# Mutating a nanobody against a DUF6314 protein

The site on this DUF6314 domain-containing protein from Paracoccaceae posed a mixed chemical problem. Its strands carried methionines, leucines and aromatic rings, interspersed with charged and polar groups. A binder had to cover the greasy surfaces without burying polar atoms that had no partner.

Target sequence: MTPEHIADFAGRWQLSRRIDDAQAGQVLTFDGLCEIAQTKDGGDWLYREEGHMTLPDGGRMAGTRQYLWRQVGQTIAVFFEDGRFFHDFALEPSVSADHWCDPDQYAVSYDFEDWPNWSATWTVKGPRKDYVMATKFAKFLEK

Starting nanobody: DVQLVESGGGLVQPGGSLRLSCAASESLLSLGNLAWYRQGPGEQRELVAVIDSDGMENYADSVKGRFTISRDNAKNMVYLLMSNLRPEDTAVYYCNRLGRGPWGQGTQVTVSS

The two are predicted to dock like this:
């Protein structure tokens, strides 16, 4: 089974992220929670991350991230907090897309085949960037 | 070489606010992670805040809730808005690509009554 509607993402998710930065020769990780909830007005959905980044030397930093999500037909459109379009993805068991953002090439893949566990992987290459960012989501269990 | 030039430091009273600026010689969108560090007298340089190219903000626990990192991509500027300043925030502040490349001269922030 796989998600068929934006509401299937509702709730809290345990988030685990690894960033392999080949240009810096470093690995960063991030662990925390993600909450996806429809705004009070019944419009867009708020995607919010909160947690800690772990640096290569073991140092930790508190971090947050926020997007707006909107279902358009069989796709989820993702917007930055200020309303600029970021990307979209189809609600299929596995989906990939390329995005050119001069001078960088972005590629994303989403994997919903083990739903409700799901993942997103970004591969980014450019003159000053060369990293892979993999994020895994698991349904948050209150216990 | 990417050049990052810090400015906006100064003398401020405890509880005061100050905004630091970092001018980049290349587009911020192309640079990846940008960070503010600080170094107090006789101390090692420590990471204060990080902003990634997608706008994710990360803060050291000692400054979370008081400092805000931001960027203006059109102006190629990174900012550090510091609020509710304390004497222990006294340091030279540096803008850097998360420890990569040369360090600038920094900008001095002094919090004193």
């Amino acid at each position: 089974m796989t998600p068929e509607h934006i509401a299937d993402f509702a709730g809290r998710w345990q988030l685990s992220r690894r960033i392999d930065d080949a240009q810096a020769g470093q690995v960063l990780t991030f662990d925390g929670l993600c909450e996806i909830a429809q705004t009070k007005d019944g419009g867009d959905w708020l995607y919010r991350e909160e947690g800690h980044m772990t640096l290569p030397d073991g140092g930790r930093m508190a971090g947050t991230r926020q997007y707006l999500w909107r279902q358009v037909g069989q796709t989820i459109a993702v917007f930055f907090e200020d309303g600029r379009f970021f990307h979209d993805f189809a609600l299929e068991p596995s989906v990939s897309a390329d995005h050119w953002c001069d001078p960088d090439q972005y590629a994303v893949s989403y994997d919903f085949e083990d739903w409700p566990n799901w993942s997103a992987t970004w591969t980014v290459k450019g003159p000053r960037k060369d990293y892979v960012m993999a994020t895994k989501f698991a349904k948050f269990l209150e216990k | 070489d990417v050049q990052l030039v810090e400015s906006g430091g100064g003398l401020v009273q405890p509880g005061g606010s100050l905004r630091l600026s970092c001018a980049a010689s290349e587009s911020l969108l192309s640079l990846g992670n940008l960070a503010w560090y600080r170094q107090g007298p006789g101390e090692q340089r420590e990471l204060v805040a990080v902003i990634d190219s997608d706008g994710m903000e990360n803060y050291a626990d000692s400054v979370k809730g008081r400092f805000t990192i931001s960027r203006d991509n059109a102006k190629n500027m990174v900012y550090l808005l510091m609020s509710n300043l304390r004497p222990e925030d006294t340091a030279v502040y540096y803008c850097n690509r998360l420890g990569r490349g040369p360090w600038g001269q920094g900008t001095q922030v002094t919090v004193s009554s």

All structures were computed, and every outcome reflects a prediction model's rating of the interface rather than a measurement. Numbering is sequential along each chain and follows no antibody scheme. All mutations were in the binder, and the starting design was the first running best.

## Trial 1: leucine in place of Met56, threonine in place of Glu57

In CDR2, Met56 lay against the target's Phe30, Gly63, Thr64 and Arg65, while Glu57 paired backbones with Thr64. The double mutant scored far below the running best. The model could not place it reliably, so neither mutation could be singled out.

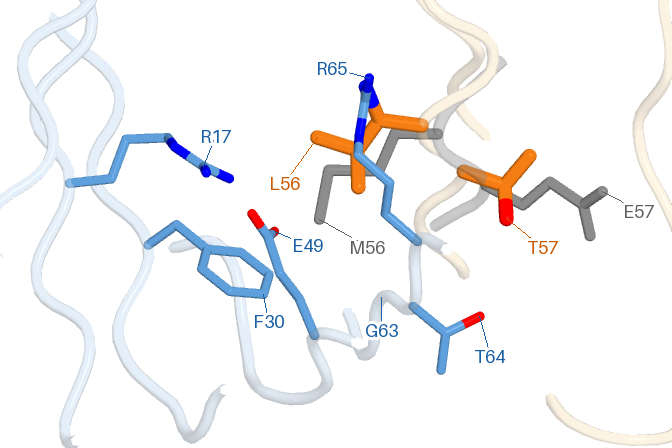
Leucine in place of Met56 and threonine in place of Glu57 near target Phe30, Thr64 and Arg65, with old side chains gray, new ones orange and target residues blue. Each close-up shows one of several predicted models, with close polar atoms joined by dashes; a bond that most other predictions lack is treated as absent in the text.

## Trial 2: tyrosine in place of Leu29, histidine in place of Arg97

The backbone of Leu29, in CDR1, hydrogen-bonded to target Lys129, and Arg97, in CDR3, sat near target Arg128. Together the mutations were predicted to weaken binding greatly. No dependable complex emerged to show why.

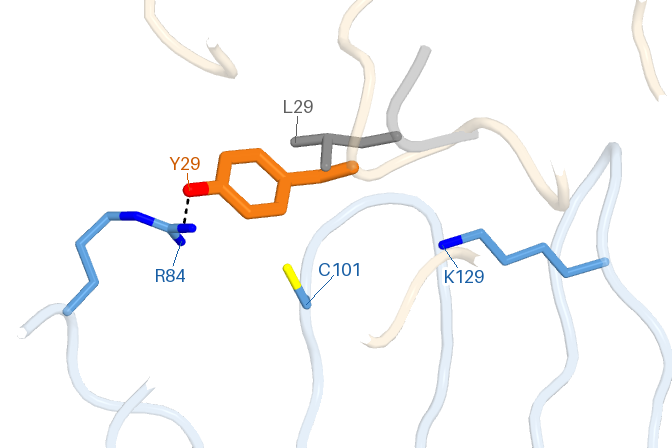
Tyrosine in place of Leu29, near target Arg84, Cys101 and Lys129.

## Trial 3: glutamine in place of Asp52, glutamate in place of Asn58

In CDR2, Asp52 formed a salt bridge with target Arg65, and Asn58 rested on target Met53, Met61 and Gly63. This variant was less likely to bind, by the model. Its placement was uncertain, but losing an ion pair and putting charge beside methionines were both plausible costs.

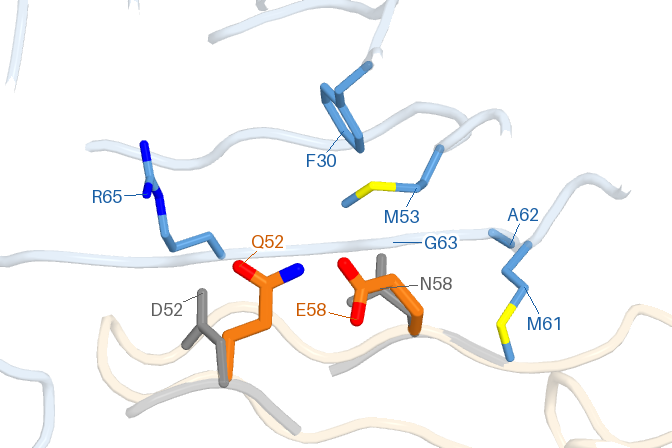
Glutamine in place of Asp52 and glutamate in place of Asn58, near target Met53, Met61 and Arg65.

## Trial 4: serine in place of Arg97

Arg97 held its positive charge close to that of target Arg128. Serine was predicted to be very harmful. There was no reliable structure to inspect, but the arginine apparently supplied something that outweighed any repulsion.

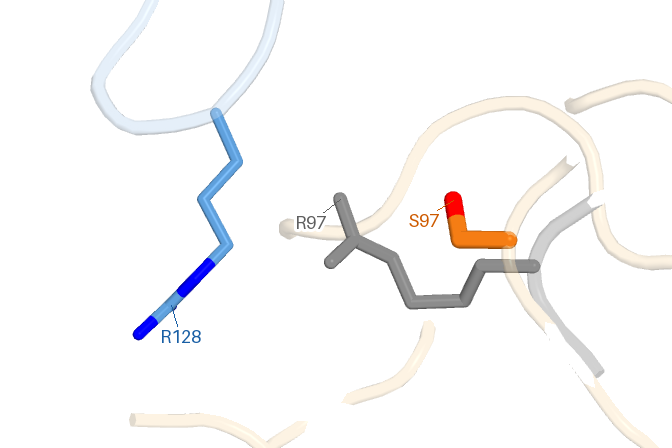
Serine in place of Arg97, with target Arg128.

## Trial 5: asparagine in place of Arg97

A neutral amide now replaced the arginine beside target Arg128. The design scored far below the running best. Again the model settled on no clear arrangement, and the result suggested that a short polar group could not stand in for arginine.

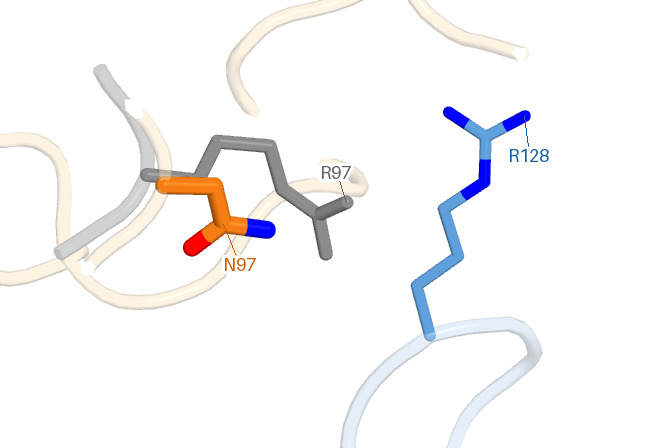
Asparagine in place of Arg97, with target Arg128.

## Trial 6: aspartate in place of Gly32, tyrosine in place of Arg97

Gly32, in CDR1, only grazed target Lys129, while Arg97 neighbored target Arg128. The variant was predicted to bind more weakly. Asp32 reached target Tyr131, Tyr97 found no consistent partner, and binder Ser30 lost contact with target Pro103. The effects of the two mutations could not be separated.

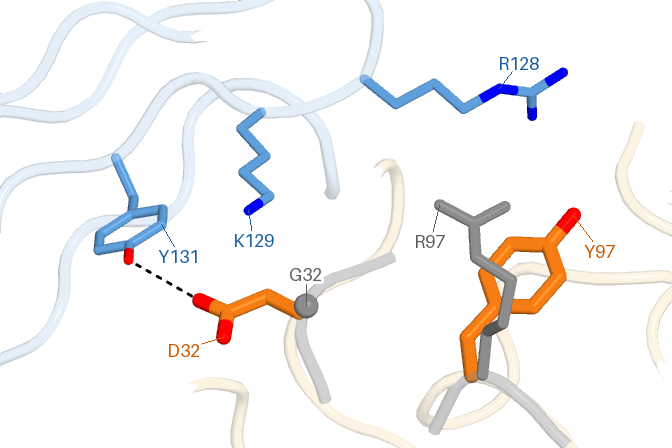
Aspartate in place of Gly32 and tyrosine in place of Arg97, with target Arg128, Lys129 and Tyr131.

## Trial 7: aspartate in place of Glu57

Glu57 made a backbone-to-backbone hydrogen bond with target Thr64. Shortening its side chain was predicted to be harmful. The bond and the charge both remained, so the cost may have come from aspartate's poor fit to extended, strand-like backbones.

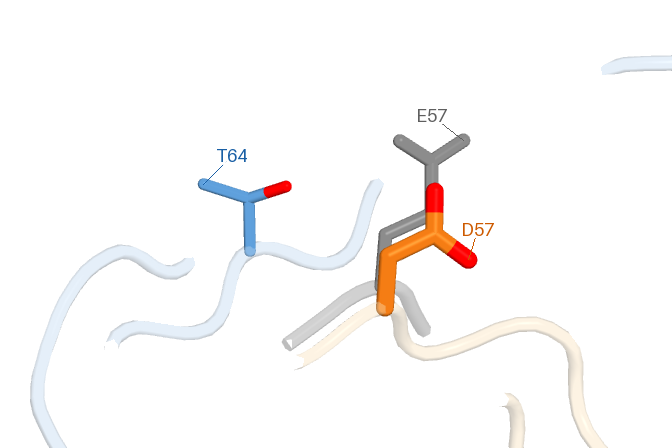
Aspartate in place of Glu57, beside target Thr64.

## Trial 8: valine in place of Glu57

Here a branched hydrocarbon replaced the glutamate paired with target Thr64. The mutation was predicted to strengthen binding and entered the running best. The backbone bond persisted, binder Ser53 gained a hydrogen bond to target Lys129, and binder Asp54 met target Phe80. Valine favors strands and may have steadied this stretch of CDR2.

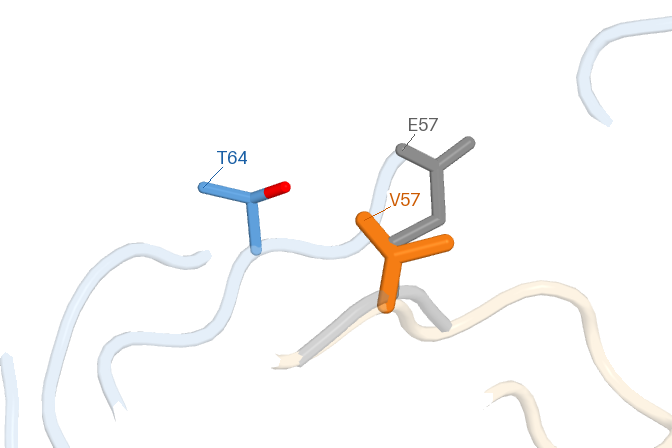
Valine in place of Glu57, beside target Thr64.

## Trial 9: threonine in place of Ser30

Ser30, in CDR1, leaned on Pro103 in a target loop. Threonine scored about level with the running best and was not kept. It preserved that contact, and although binder Asp54 left target Phe80, there was no evident net cost.

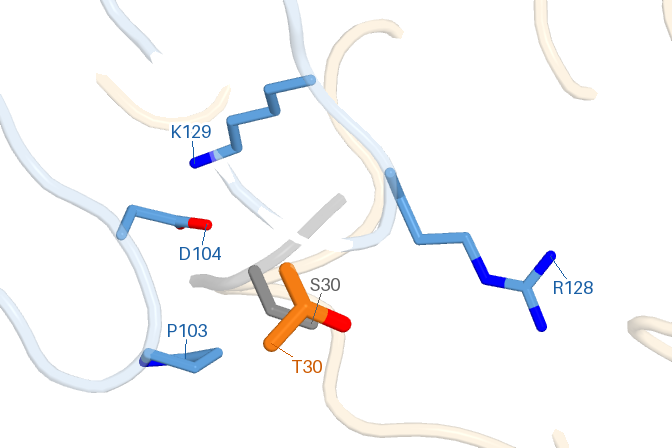
Threonine in place of Ser30, near target Pro103 and Asp104.

## Trial 10: threonine in place of Val57

Val57, paired with the backbone of target Thr64, gave way to a polar residue of similar shape. The model rated this design less likely to bind. The backbone bond survived, so the contacts did not explain the loss. Threonine also suits strands, which suggested that valine's nonpolar character mattered too.

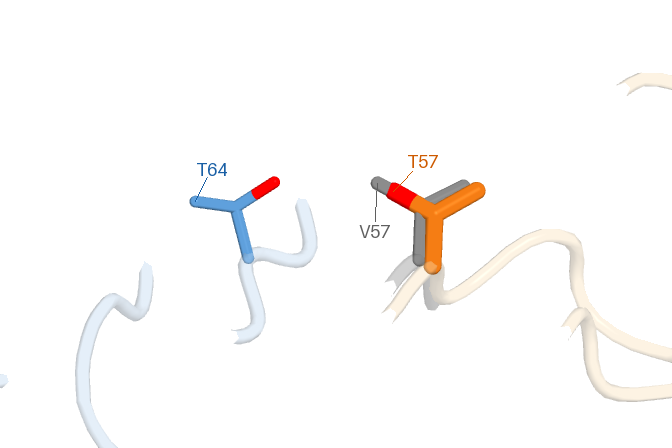
Threonine in place of Val57, beside target Thr64.

## Trial 11: tyrosine in place of Glu26, aspartate in place of Leu29

In CDR1, Glu26 formed a salt bridge with target Arg128, and the Leu29 backbone bonded to target Lys129. The pair scored below the running best. Asp29 kept the backbone bond, while Tyr26 merely lay against Arg128. The lost salt bridge was a plausible cause, though neither mutation was tested alone.

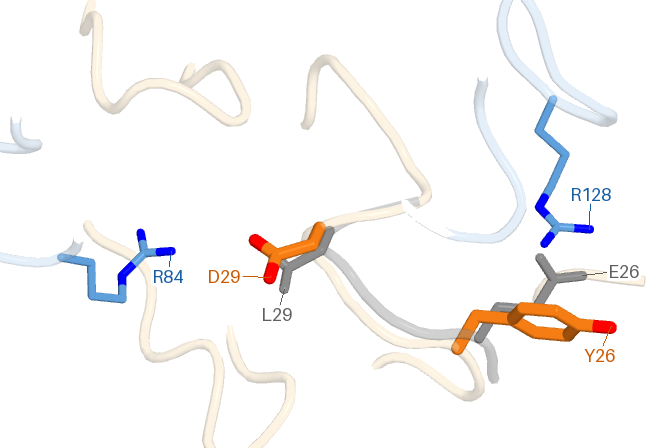
Tyrosine in place of Glu26 and aspartate in place of Leu29, near target Arg84 and Arg128.

## Trial 12: alanine in place of Asn58

The polar Asn58 sat against target Met53, Met61 and Gly63. With alanine, the design was predicted to bind more tightly and became the running best. Ala58 only brushed those residues and target Ala62, and binder Met56 lost contact with target Phe30. Removing an amide from greasy surroundings may have been worth more than the contact given up.

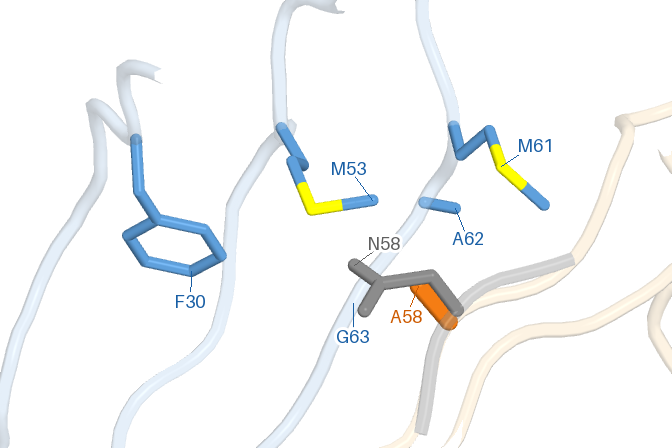
Alanine in place of Asn58, near target Met53, Met61 and Gly63.

## Trial 13: tyrosine in place of Ser53, glutamine in place of Gly55

These small CDR2 residues made only faint contact, Ser53 with target Tyr106 and Lys129, and Gly55 with target Thr64 and Arg65. Enlarging both was predicted to weaken binding. Yet Tyr53 met target Tyr106, Gln55 met target Phe80, and binder Asp54 gained a salt bridge to target Arg65 and a hydrogen bond to target Tyr67. These gains did not explain the result, and loop strain from replacing glycine was one possibility.

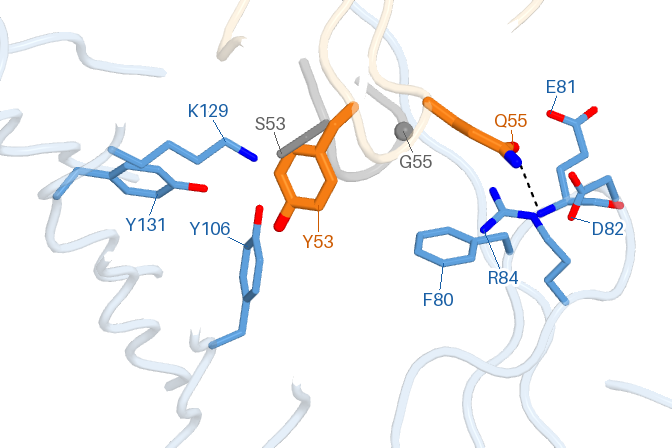
Tyrosine in place of Ser53 and glutamine in place of Gly55, near target Phe80, Tyr106 and Lys129.

## Trial 14: isoleucine in place of Leu98

Leu98, in CDR3, skimmed target Gln26 and Leu28. Its isomer was predicted to be harmless but was not adopted. Ile98 lightly touched target Ala24, Gln26 and Met53. Binder Ala58 settled onto target Met61 as binder Val50 left both Met53 and Met61, perhaps an even trade.

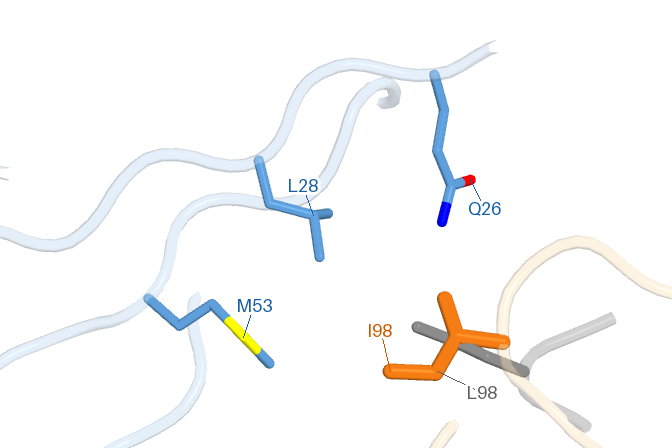
Isoleucine in place of Leu98, near target Gln26, Leu28 and Met53.

## Trial 15: alanine in place of Ser30

This mutation removed the hydroxyl from the serine touching target Pro103. Predicted binding was essentially unchanged, and the running best kept serine. Ala30 still touched the proline, suggesting that the hydroxyl was dispensable, though binder Val50 lost contact with target Met53.

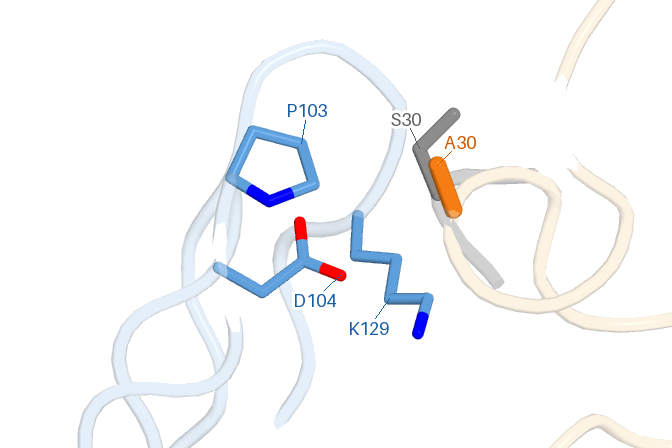
Alanine in place of Ser30, near target Pro103, Asp104 and Lys129.

## Trial 16: phenylalanine in place of Gly32, glutamine in place of Arg100

Gly32 scarcely reached target Lys129, and Arg100, in CDR3, lay against target Gln23 and Ala24. The variant scored above the running best, and both mutations were carried forward. Phe32 nestled against target Ile19, Tyr131 and Met133, while Gln100 stayed on Ala24 and hydrogen-bonded to the Gln23 backbone. Binder Leu98 gained a backbone hydrogen bond to target Gln26, and binder Val50 left target Met61. The benefit could have come from covering a hydrophobic patch, from the new hydrogen bonds, or from both.

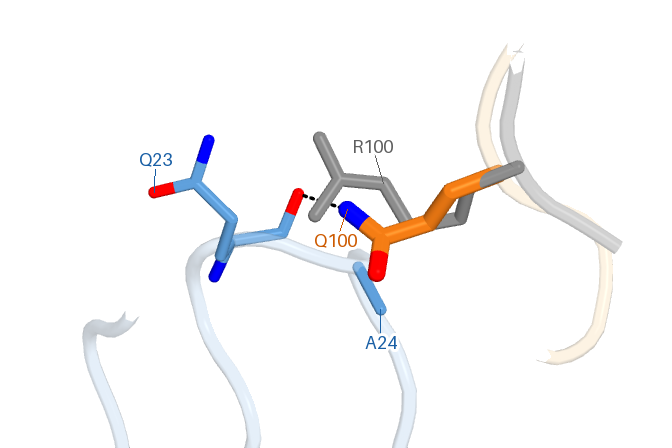
Glutamine in place of Arg100, near target Gln23 and Ala24.

## Trial 17: threonine in place of Ser30

Ser30 still rested on target Pro103 when threonine was tried in this newer background. The mutation made no clear difference to predicted binding and was left out. Thr30 held the same contact, consistent with a position tolerant of small residues.

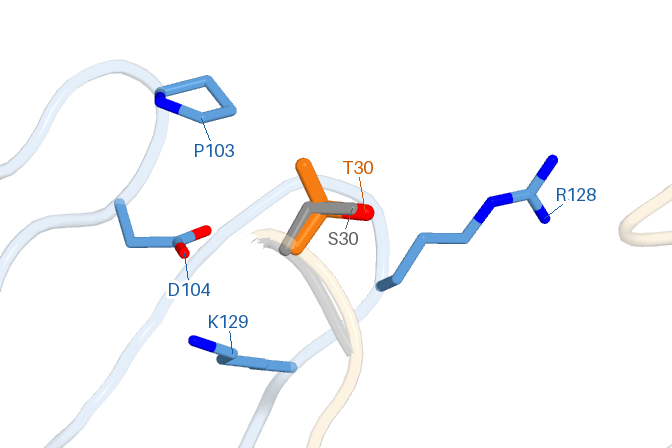
Threonine in place of Ser30, near target Pro103, Arg128 and Lys129.

## The resulting design

The best design overall came from trial 16 and scored far above the start. It carried phenylalanine in place of Gly32, valine in place of Glu57, alanine in place of Asn58 and glutamine in place of Arg100.

Final nanobody: DVQLVESGGGLVQPGGSLRLSCAASESLLSLFNLAWYRQGPGEQRELVAVIDSDGMVAYADSVKGRFTISRDNAKNMVYLLMSNLRPEDTAVYYCNRLGQGPWGQGTQVTVSS

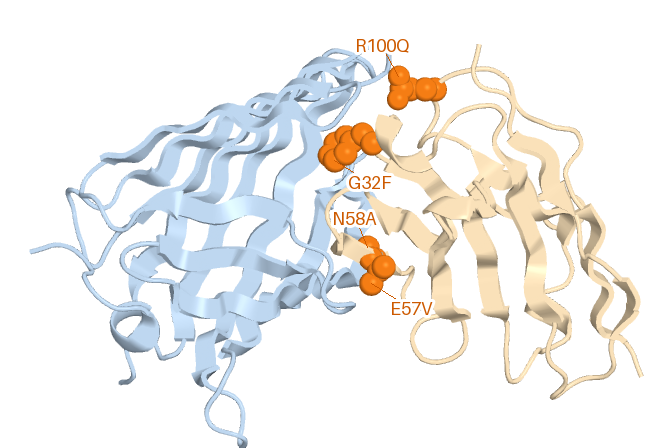
The whole final complex, with the target pale blue, the binder pale orange and side chains that differ from the start as orange spheres.

## What this target wants from a binder

The predictions favored a CDR2 that paired backbones with a target strand, through binder positions 57 and 59 and target Thr64 and Ala62. Valine was the best residue tried at 57, and the small, nonpolar alanine was preferred to asparagine at 58. Nearby, binder Leu47 and Val50 covered target Leu55, Met61 and Met53.

Elsewhere, the favored design kept salt bridges from binder Glu26 to target Arg128 and from binder Asp52 to target Arg65. It also combined an aromatic ring at binder position 32 with a hydrogen-bonding amide at 100, although these were only tested together. Binder position 30 accepted serine, threonine or alanine, and 98 accepted leucine or isoleucine.

The predictions argued most clearly against replacing binder Arg97, which in the final model hydrogen-bonded to the backbone of target Arg128 despite their like charges. They also disfavored aspartate at binder position 57, the double mutations that removed either salt bridge, and enlarging positions 53 and 55 together, even though that added contacts.